Edits to an antibody Fv against a bacterial sugar metabolism transcriptional regulator

Target, a bacterial sugar metabolism transcriptional regulator: MILSDLRDYLKAKKTVTLNELVIHFEMDGDALRGMLVKWIKKGKVRQLAVGSDCGTTCTKCDPTLTEFYEWKEEQVKDIKTNA

Starting binder, with VH and VL each numbered sequentially: VH: QVQLPESGPRLVKPSETLSLTCSVSGELSSFERYYWTWIRQHPGKGLEWIGNINYSGSTNYSPSLKTRLTISIDTSKNQFYLRLNSATAADTAVYYCARHQKVFLPPGETISLKMVWGQGTTVTVSS VL: DIVMTQSPLSLPVTPGEPASISCRSSQSLVHSNNINLLDWYLQKPGQSPQLLIYLARIRDSGVPDRFSGSGSGTYFTLKISRVEAEDVGVYYCMQSLQFPYTFGQGTKVEIK

Backbone model:
Amino acid sequence: MILSDLRDYLKAKKTVTLNELVIHFEMDGDALRGMLVKWIKKGKVRQLAVGSDCGTTCTKCDPTLTEFYEWKEEQVKDIKTNA
Amino acid sequence: QVQLPESGPRLVKPSETLSLTCSVSGELSSFERYYWTWIRQHPGKGLEWIGNINYSGSTNYSPSLKTRLTISIDTSKNQFYLRLNSATAADTAVYYCARHQKVFLPPGETISLKMVWGQGTTVTVSS
Amino acid sequence: DIVMTQSPLSLPVTPGEPASISCRSSQSLVHSNNINLLDWYLQKPGQSPQLLIYLARIRDSGVPDRFSGSGSGTYFTLKISRVEAEDVGVYYCMQSLQFPYTFGQGTKVEIK
């Protein structure tokens, strides 16, 4: 799976959980987080701050179900000159 | 940017069918990721969700309107439609089409987020 | 049906002052992932509703940071830290937990 496959999936699906990405791409969540950071830095993807203070024990909740990522549809076209 | 213009007759006689079309443009590559939605706003009142339809043709209807209501979709034209039979004065409202984004929550659940509304069209039911 | 109740229904404000609108639901809006399926919309005069806040807390893209949402379960609050003239209109909460989706009655915010 390459970085553009992740971009294209998010562009088509708009908003996803990390869990959906883990299932679809059959990849580890940490690997997907690393790839998502690249698209976030490019301004194409936004991680949603759902604000859940899951208890401090990771054994009680699956963080991939509470991590939402959103495709930013309007970011690419607003700049006629260099930003 | 998606556009959702509503069209159809602005005056409907009592007992006739209220029919509206929503023409979807702008963001067509993701048509299957949305519930295509009808909402109305009565004069001097709040908002009422009417129903929605997905890409496959499956519908959800407000129970209060279900017996008179048909929502349909034509994916080849990127349009979806509202038909409300046996119109009465109580059906006078501004009618909005909208899109409501699906988000898949494994295992097997779907939620809806981020409704985007059309401009709205006024329909008056009067003799 | 889930009943959504807003308070106040009319909210005259002075520009620069804070405003707070509450929304109560007749049952919990918490979904299985501990998320709240509650939206806030603003309908400015002569316009269709526009999304401000979704998932109870998340500002939509382009919404000024003076708007914030909070709450969980059955009680939710929209706050405007410093009201501006462009913020006038009718504010609605909406639940999307179960069909039929339902709205609060609206809160009319206007300059006094």
């Amino acid at each position: 799976m390459i970085l553009s496959d992740l971009r294209d999936y998010l562009k088509a699906k708009k908003t996803v959980t990390l869990n959906e990405l883990v299932i679809h791409f059959e990849m580890d969540g940490d690997a997907l987080r690393g790839m998502l950071v690249k698209w976030i830095k490019k301004g194409k993807v936004r991680q949603l701050a759902v604000g859940s203070d899951c208890g401090t024990t990771c054994t009680k909740c699956d963080p991939t179900l509470t991590e939402f990522y959103e495709w930013k549809e309007e970011q690419v076209k607003d700049i006629k000159t260099n930003a | 940017q998606v556009q959702l213009p509503e069209s159809g007759p602005r005056l409907v006689k009592p007992s006739e069918t209220l029919s509206l079309t929503c023409s979807v443009s702008g963001e067509l590559s993701s048509f299957e990721r949305y519930y295509w939605t009808w909402i109305r706003q009565h004069p001097g009142k709040g908002l009422e969700w009417i129903g929605n339809i997905n890409y496959s043709g499956s519908t959800n209807y407000s129970p209060s309107l279900k017996t008179r209501l048909t929502i349909s979709i034509d994916t080849s034209k990127n349009q979806f439609y509202l038909r409300l039979n046996s119109a009465t004065a109580a059906d006078t409202a501004v009618y909005y089409c909208a899109r409501h984004q699906k988000v898949f929550l494994p295992p097997g659940e779907t939620i809806s987020l981020k409704m985007v509304w059309g401009q709205g069209t006024t329909v008056t039911v009067s003799s | 049906d889930i009943v959504m109740t807003q308070s106040p229904l009319s909210l005259p404000v002075t520009p620069g002052e804070p405003a707070s609108i509450s929304c109560r639901s007749s049952q919990s809006l918490v979904h299985s992932n501990n998320i709240n399926l509650l939206d806030w919309y603003l309908q400015k005069p002569g316009q269709s509703p526009q999304l401000l806040i979704y998932l109870a807390r998340i500002r939509d893209s382009g919404v000024p940071d003076r708007f914030s949402g909070s709450g969980s379960g059955t009680y939710f609050t929209l706050k405007i830290s410093r009201v501006e003239a462009e913020d006038v209109g009718v504010y609605y909460c909406m639940q999307s937990l179960q069909f039929p989706y339902t709205f609060g009655q609206g809160t009319k915010v206007e300059i006094k």

All structures and outcomes here are computed predictions, and none has been confirmed by experiment.

1. Is the mutant with VH Phe104 to Tyr and VL Asn34 to Gly predicted to improve on the starting design? Result: Yes, and it becomes the template. In CDR-H3, either ring only grazes target Thr17 and Glu20. In CDR-L1, Asn34 has no steady contact, while Gly34 brushes target Ser52 and Cys54. Glycine may let the loop approach more closely, but neither edit is tested alone.

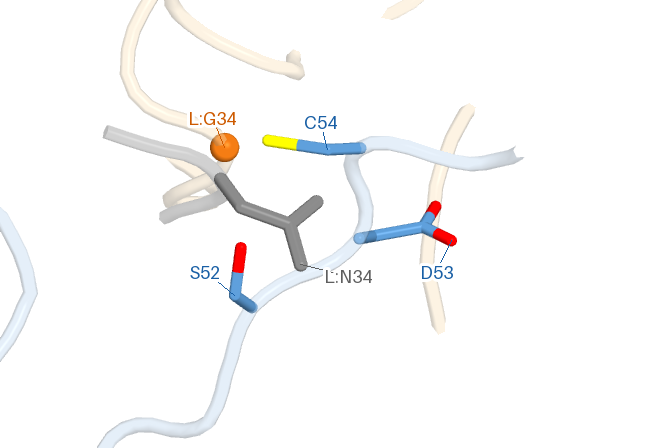
VL Asn34 to Gly near target Ser52, Asp53 and Cys54, with the old binder laid onto the new pose (old side chain gray, new orange, target residues blue). Throughout, dashed lines are the polar contacts of just the one model drawn; the text goes by what most predictions agree on, which may be fewer bonds.

2. Do VH Pro106 to Arg, VH Lys114 to Phe and VL Ser61 to Lys push predicted affinity up or down? Result: Down, so the template stays. In its CDR-H3, Pro106 rests against target Asn19 and Ile23, and Lys114 forms a salt bridge with target Glu70. VL Ser61 hardly touches the target. The mutant cannot be placed reliably, but phenylalanine cannot form that bridge, a plausible cost.

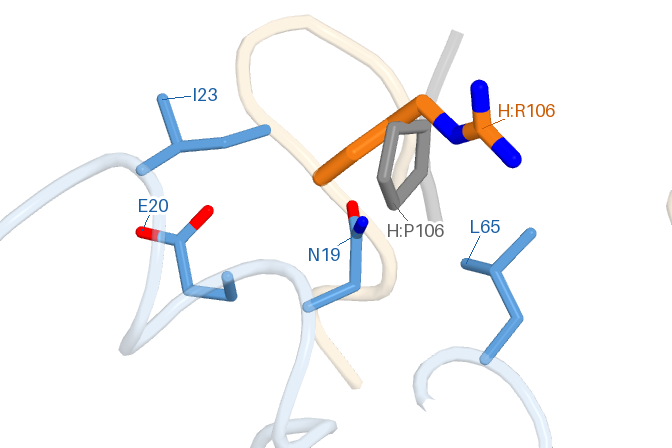
VH Pro106 to Arg with target Asn19, Glu20, Ile23 and Leu65.

3. Do VH Val103 to Ala and VL Ile58 to Leu bring a predicted gain in affinity? Result: No, a large loss, and both are dropped. Val103 in CDR-H3 sits against target Thr15, and Ile58 in CDR-L2 against target Leu48 and Ala49. Shrinking one and reshaping the other may loosen both patches, though the mutant's pose is too uncertain to tell.

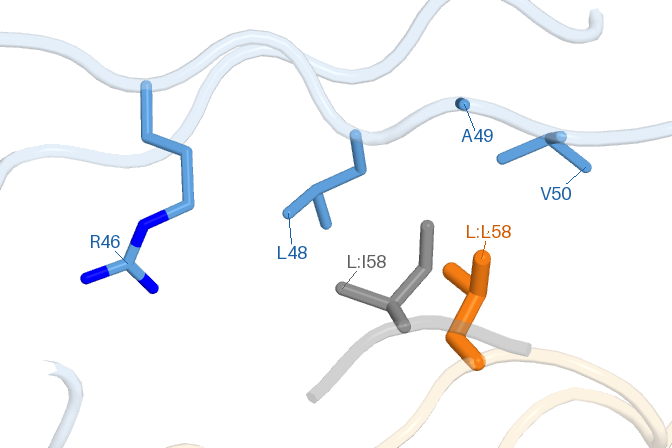
VL Ile58 to Leu with target Arg46, Leu48, Ala49 and Val50.

4. Do VH Ser29 to Val, VH Val103 to Ala and VL Val30 to Arg make the modelled association less stable? Result: Yes, and the template stands. VH Ser29 only skims target Lys14, and VL Val30 has no steady partner. No dependable pose emerges, but lost packing between VH Val103 and target Thr15 is again a suspect.

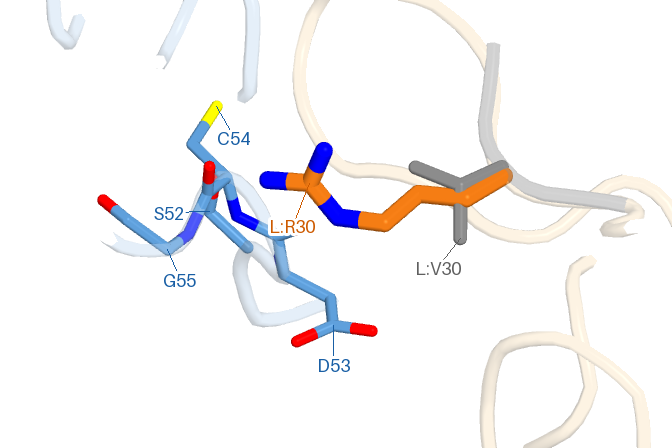
VL Val30 to Arg, laid onto the earlier pose, with target Ser52, Asp53 and Cys54.

5. What is the predicted effect of VH Leu28 to Ser, Pro106 to Thr and Leu113 to Ile on binding? Result: Positive, making this the template. Position 28 stays out of contact. Thr106 gives up proline's packing on target Asn19 and Ile23, while Ile113 settles against target Thr15, which leucine only grazed. The backbones of VH Tyr104 and Leu105 gain hydrogen bonds to target Thr17 and Asn19, and VH Pro107 takes over target Ile23. A better-seated CDR-H3 probably outweighs the packing lost between VH Lys114 and target Glu70.

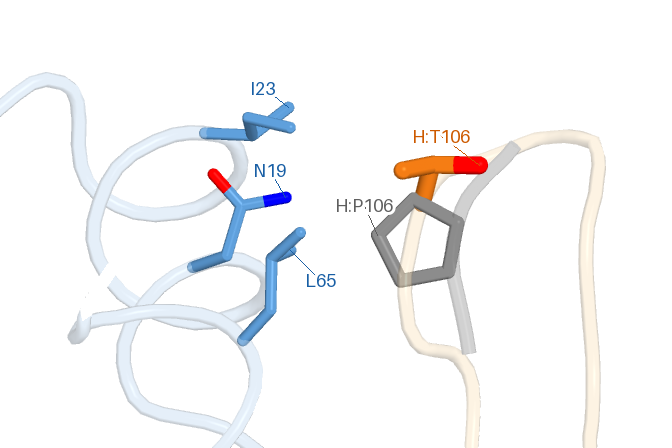
VH Pro106 to Thr with target Asn19, Ile23 and Leu65.

6. Does predicted binding survive VH Gln101 to Leu, VH Val103 to Trp and VL Ile58 to Val intact? Result: No, it weakens greatly, and the template stays. Gln101 hydrogen-bonds to the backbone and side chain of target Thr15, which leucine's side chain cannot do. Tryptophan may be too bulky for Val103's place against target Thr15 and Phe68, and Val58 offers less surface to target Leu48 through Val50. Without a trustworthy pose, these remain inferences.

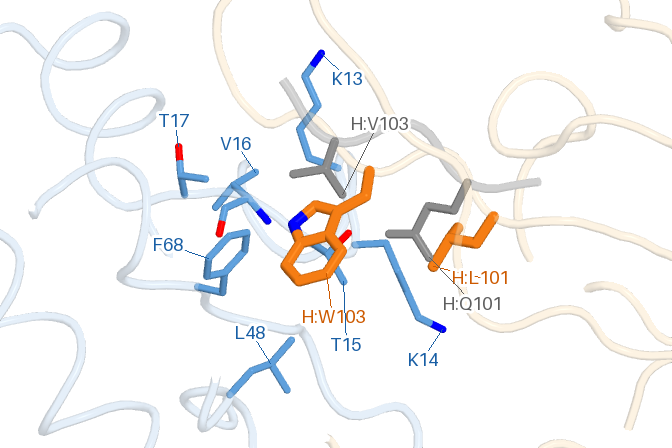
VH Val103 to Trp and Gln101 to Leu with target residues including Thr15, Thr17 and Phe68.

7. Is the mutant with VL Gly34 to Asp and Leu55 to His predicted to beat the template? Result: No, it is a large step backward and is discarded. The template's Gly34 shares a backbone hydrogen bond with target Asp53, and its Leu55 lies against target Phe68. The mutant's placement is unresolved, but aspartate could repel target Asp53, and polar histidine could spoil a hydrophobic contact.

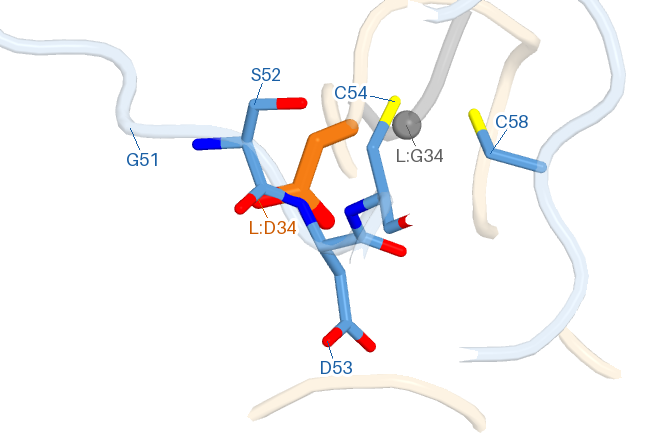
VL Gly34 to Asp, laid onto the earlier pose, with target Ser52, Asp53 and Cys54.

8. Which way do VH Val103 to Gly, VL Tyr54 to His and VL Ile58 to Leu move computed affinity? Result: Far down, so none is kept. Framework Tyr54 leans on target Leu48 and hydrogen-bonds to target Glu70, which the shorter histidine may not reach. Glycine removes the side chain facing target Thr15 and Phe68, and leucine changes the shape offered to target Leu48 through Val50. No reliable pose shows which matters most.

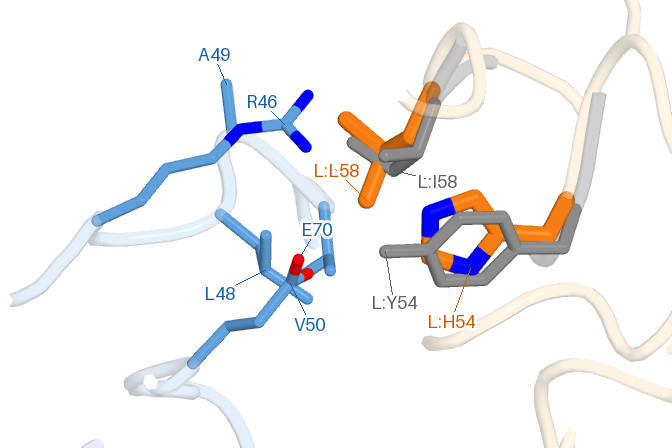
VL Ile58 to Leu and Tyr54 to His with target Arg46, Leu48, Val50 and Glu70.

9. Do VH Ile111 to Phe and VL Ile58 to Val raise predicted affinity? Result: No, it is about unchanged, and the template stays. Phe111 meets target Phe68 as isoleucine did, while Val58 keeps target Leu48 and Val50 but loses Ala49. The pose shifts, giving up the CDR-H3 backbone bonds to target Thr17 and Asn19 and adding packing on target Lys60, Leu65 and Glu70. Gains and losses appear to cancel.

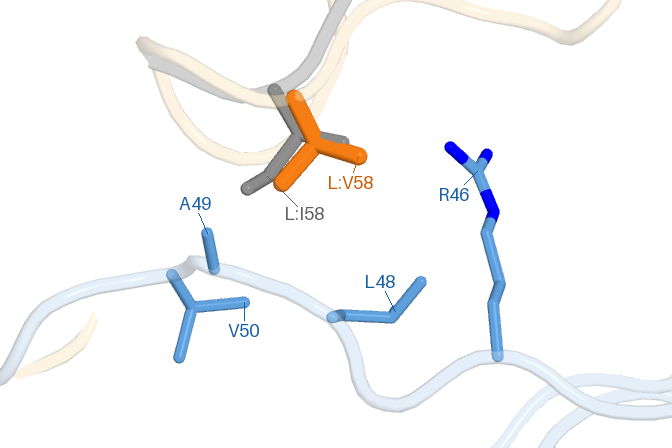
VL Ile58 to Val with target Arg46, Leu48, Ala49 and Val50.

10. Do VH Tyr34 to Phe and Lys102 to Met destabilize the modelled complex? Result: No, stability is about the same, and neither is carried forward. Phe34 in CDR-H1 presses on target Lys14, which tyrosine only brushed, and position 102 still just skims target Thr15. VL Tyr54 gains a hydrogen bond to target Arg46, but VL Asp60 nears target Glu70, a repulsion that may offset the gains.

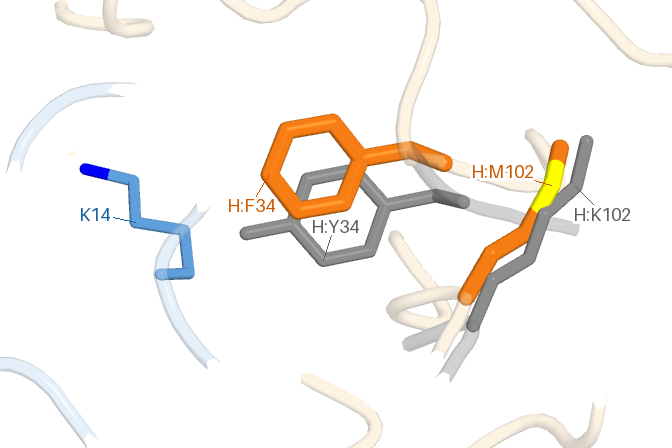
VH Tyr34 to Phe and Lys102 to Met with target Lys14.

11. What is the expected effect on binding of VH Arg33 to His, VL His31 to Asn and VL Phe99 to Tyr? Result: Negative, leaving the template in place. Despite the like charge of nearby target Lys13, Arg33 hydrogen-bonds to the target backbone at Lys13 and Thr15 and forms a salt bridge with target Glu20. Histidine retains only the packing on Lys13. Neither VL position makes steady contact, so those lost polar bonds are the likeliest cause.

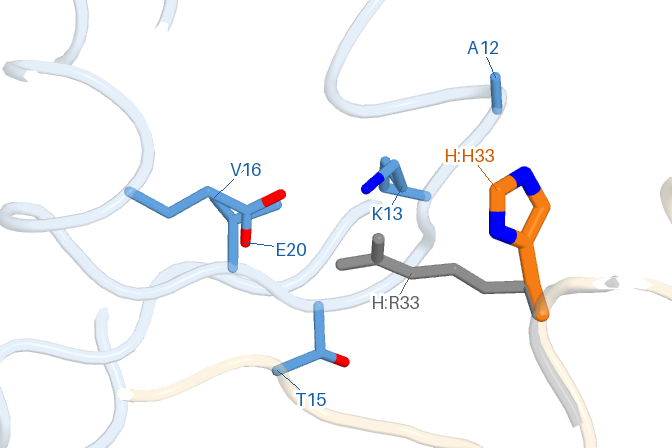
VH Arg33 to His with target Lys13, Thr15 and Glu20.

12. Does modelled binding hold up under VH Val103 to Thr and VL Tyr54 to Ile? Result: No, it weakens, and both are dropped. Threonine, shaped like valine but polar, keeps target Phe68 and loses Thr15. Ile54 has no hydroxyl for target Glu70 and scarcely reaches target Leu48. Either loss could account for the decline.

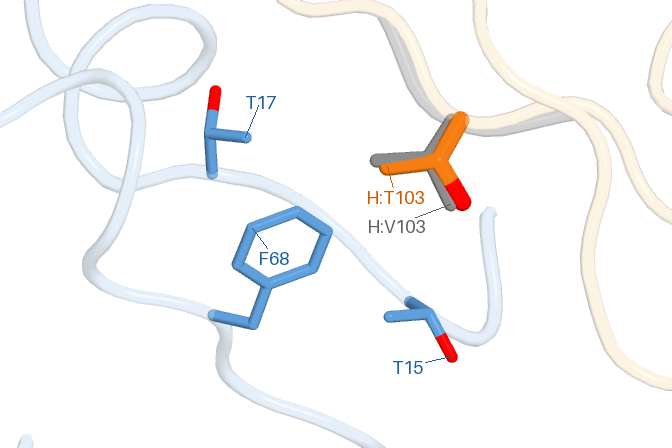
VH Val103 to Thr with target Thr15, Thr17 and Phe68.

13. Is the mutant with VH Tyr104 to Asn, VH Ile113 to Phe and VL Tyr54 to Arg a predicted improvement? Result: No, a step backward, so the template remains. Asn104 preserves the backbone bond to target Thr17, and Phe113 extends its packing from target Thr15 to Leu48 and Phe68. Arg54 forms a salt bridge with target Glu70, but loses target Leu48 and puts positive charge beside target Arg46, which may outweigh the new contacts.

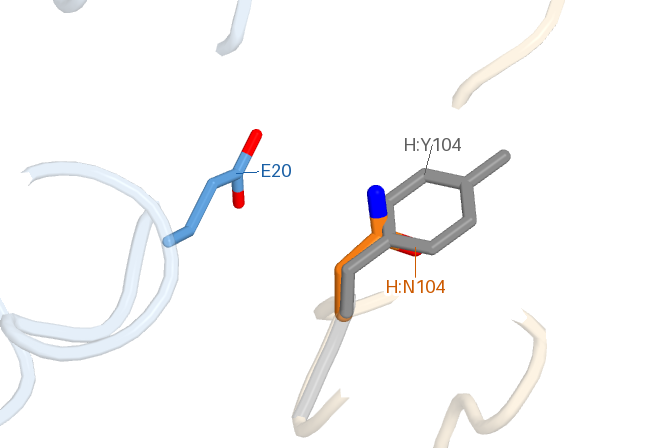
VH Tyr104 to Asn with target Glu20.

14. Do VL Asn33 to Glu and Ile35 to Tyr send predicted affinity up or down? Result: Down, and neither is kept. Where Asn33 only brushed the target, Glu33 meets target Lys60 and Leu65 and hydrogen-bonds to target Ser52, Cys61 and Asp62. Tyr35 keeps isoleucine's partners, target Val50, Thr66 and Phe68. However, VH Leu105 loses its bond to target Asn19 and VH Pro107 leaves target Ile23, so CDR-L1 may gain at the expense of CDR-H3.

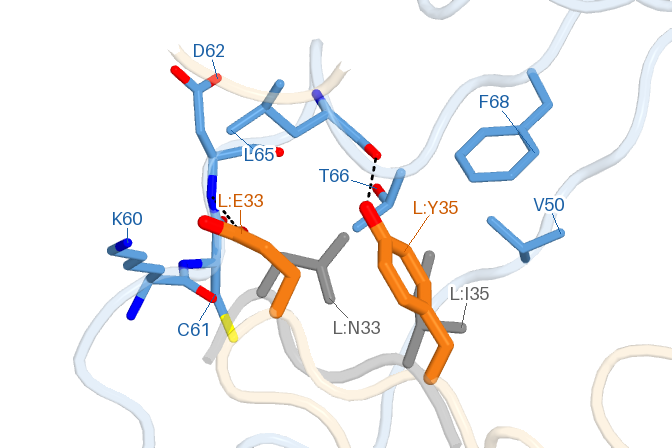
VL Asn33 to Glu and Ile35 to Tyr with target residues including Val50, Lys60, Leu65 and Phe68.

15. Do VH Lys102 to Ile and Gly108 to Asp give a computed gain in affinity? Result: Yes, and the mutant becomes the template. Position 102 still only grazes target Thr15, and position 108 still lacks a steady partner, so their own contacts do not explain the gain. It may be indirect: VL Arg57 gains a hydrogen bond to the backbone of target Val50, although VL Leu55 leaves target Phe68 and VL Asp60 nears the like-charged target Glu70.

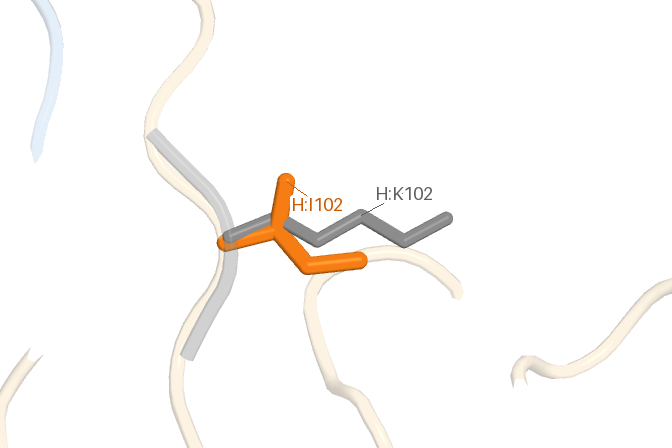
VH Lys102 to Ile, with no target residue close enough to draw.

16. Do VH Val103 to Leu and Leu105 to Val make the predicted association less stable? Result: Yes, much less stable, and both are rejected. Leu103 adds target Val16 and Thr17 to its partners, and Val105 adds target Leu65 while keeping its backbone bond. Yet VH Arg33 and VL Arg57 lose their bonds to the target backbone at Lys13 and Val50, respectively. The larger leucine may nudge the surfaces out of register.

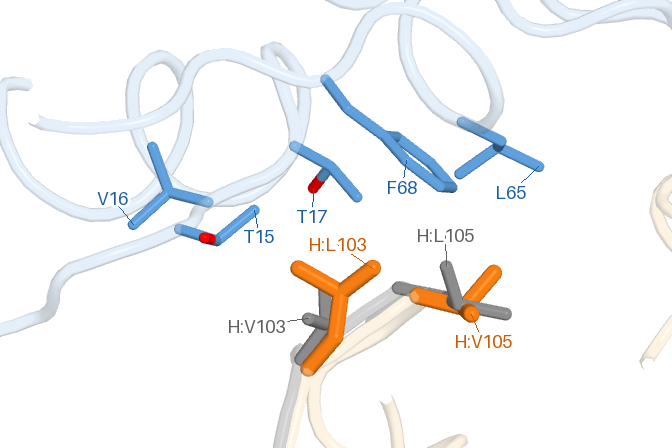
VH Val103 to Leu and Leu105 to Val with target Thr15, Val16, Thr17, Leu65 and Phe68.

The best design is mutant 15, which carries VH Leu28 to Ser, Lys102 to Ile, Phe104 to Tyr, Pro106 to Thr, Gly108 to Asp and Leu113 to Ile, plus VL Asn34 to Gly. It is predicted to bind far better than the start, with moderate confidence in the modelled interface.

Final sequence: VH: QVQLPESGPRLVKPSETLSLTCSVSGESSSFERYYWTWIRQHPGKGLEWIGNINYSGSTNYSPSLKTRLTISIDTSKNQFYLRLNSATAADTAVYYCARHQIVYLTPDETISIKMVWGQGTTVTVSS VL: DIVMTQSPLSLPVTPGEPASISCRSSQSLVHSNGINLLDWYLQKPGQSPQLLIYLARIRDSGVPDRFSGSGSGTYFTLKISRVEAEDVGVYYCMQSLQFPYTFGQGTKVEIK

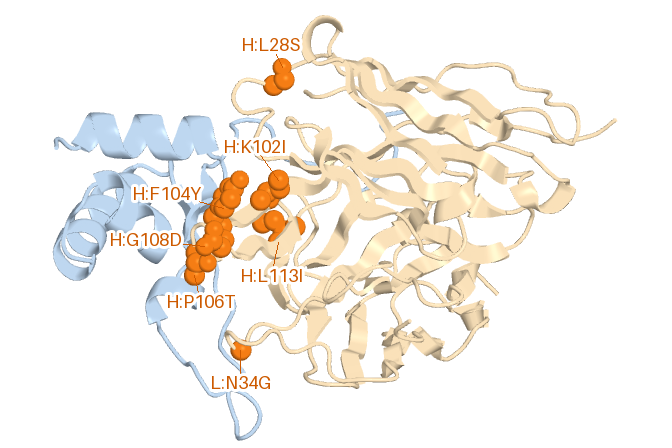
The final complex, with the target pale blue, the binder pale orange and side chains that differ from the start as orange spheres.

The predictions favor a closely seated CDR-H3. VH Gln101 supplies an amide for target Thr15, and hydrophobic VH Val103, Ile111 and Ile113 cover target Thr15 and Phe68. The backbone at VH 104 and 105 bonds to target Thr17 and Asn19, while positive VH Arg33 and Lys114 pair with target Glu20 and Glu70. In VL, they favor small Gly34 beside target Asp53, Tyr54 with its ring on target Leu48 and its hydroxyl at Glu70, and aliphatic side chains at 35 and 58 around target Val50.

They disfavor replacing VH Val103 or VL Tyr54, since every such mutant fares worse, although always alongside other edits. They also argue against removing those salt bridges, or adding contacts at the cost of existing backbone hydrogen bonds.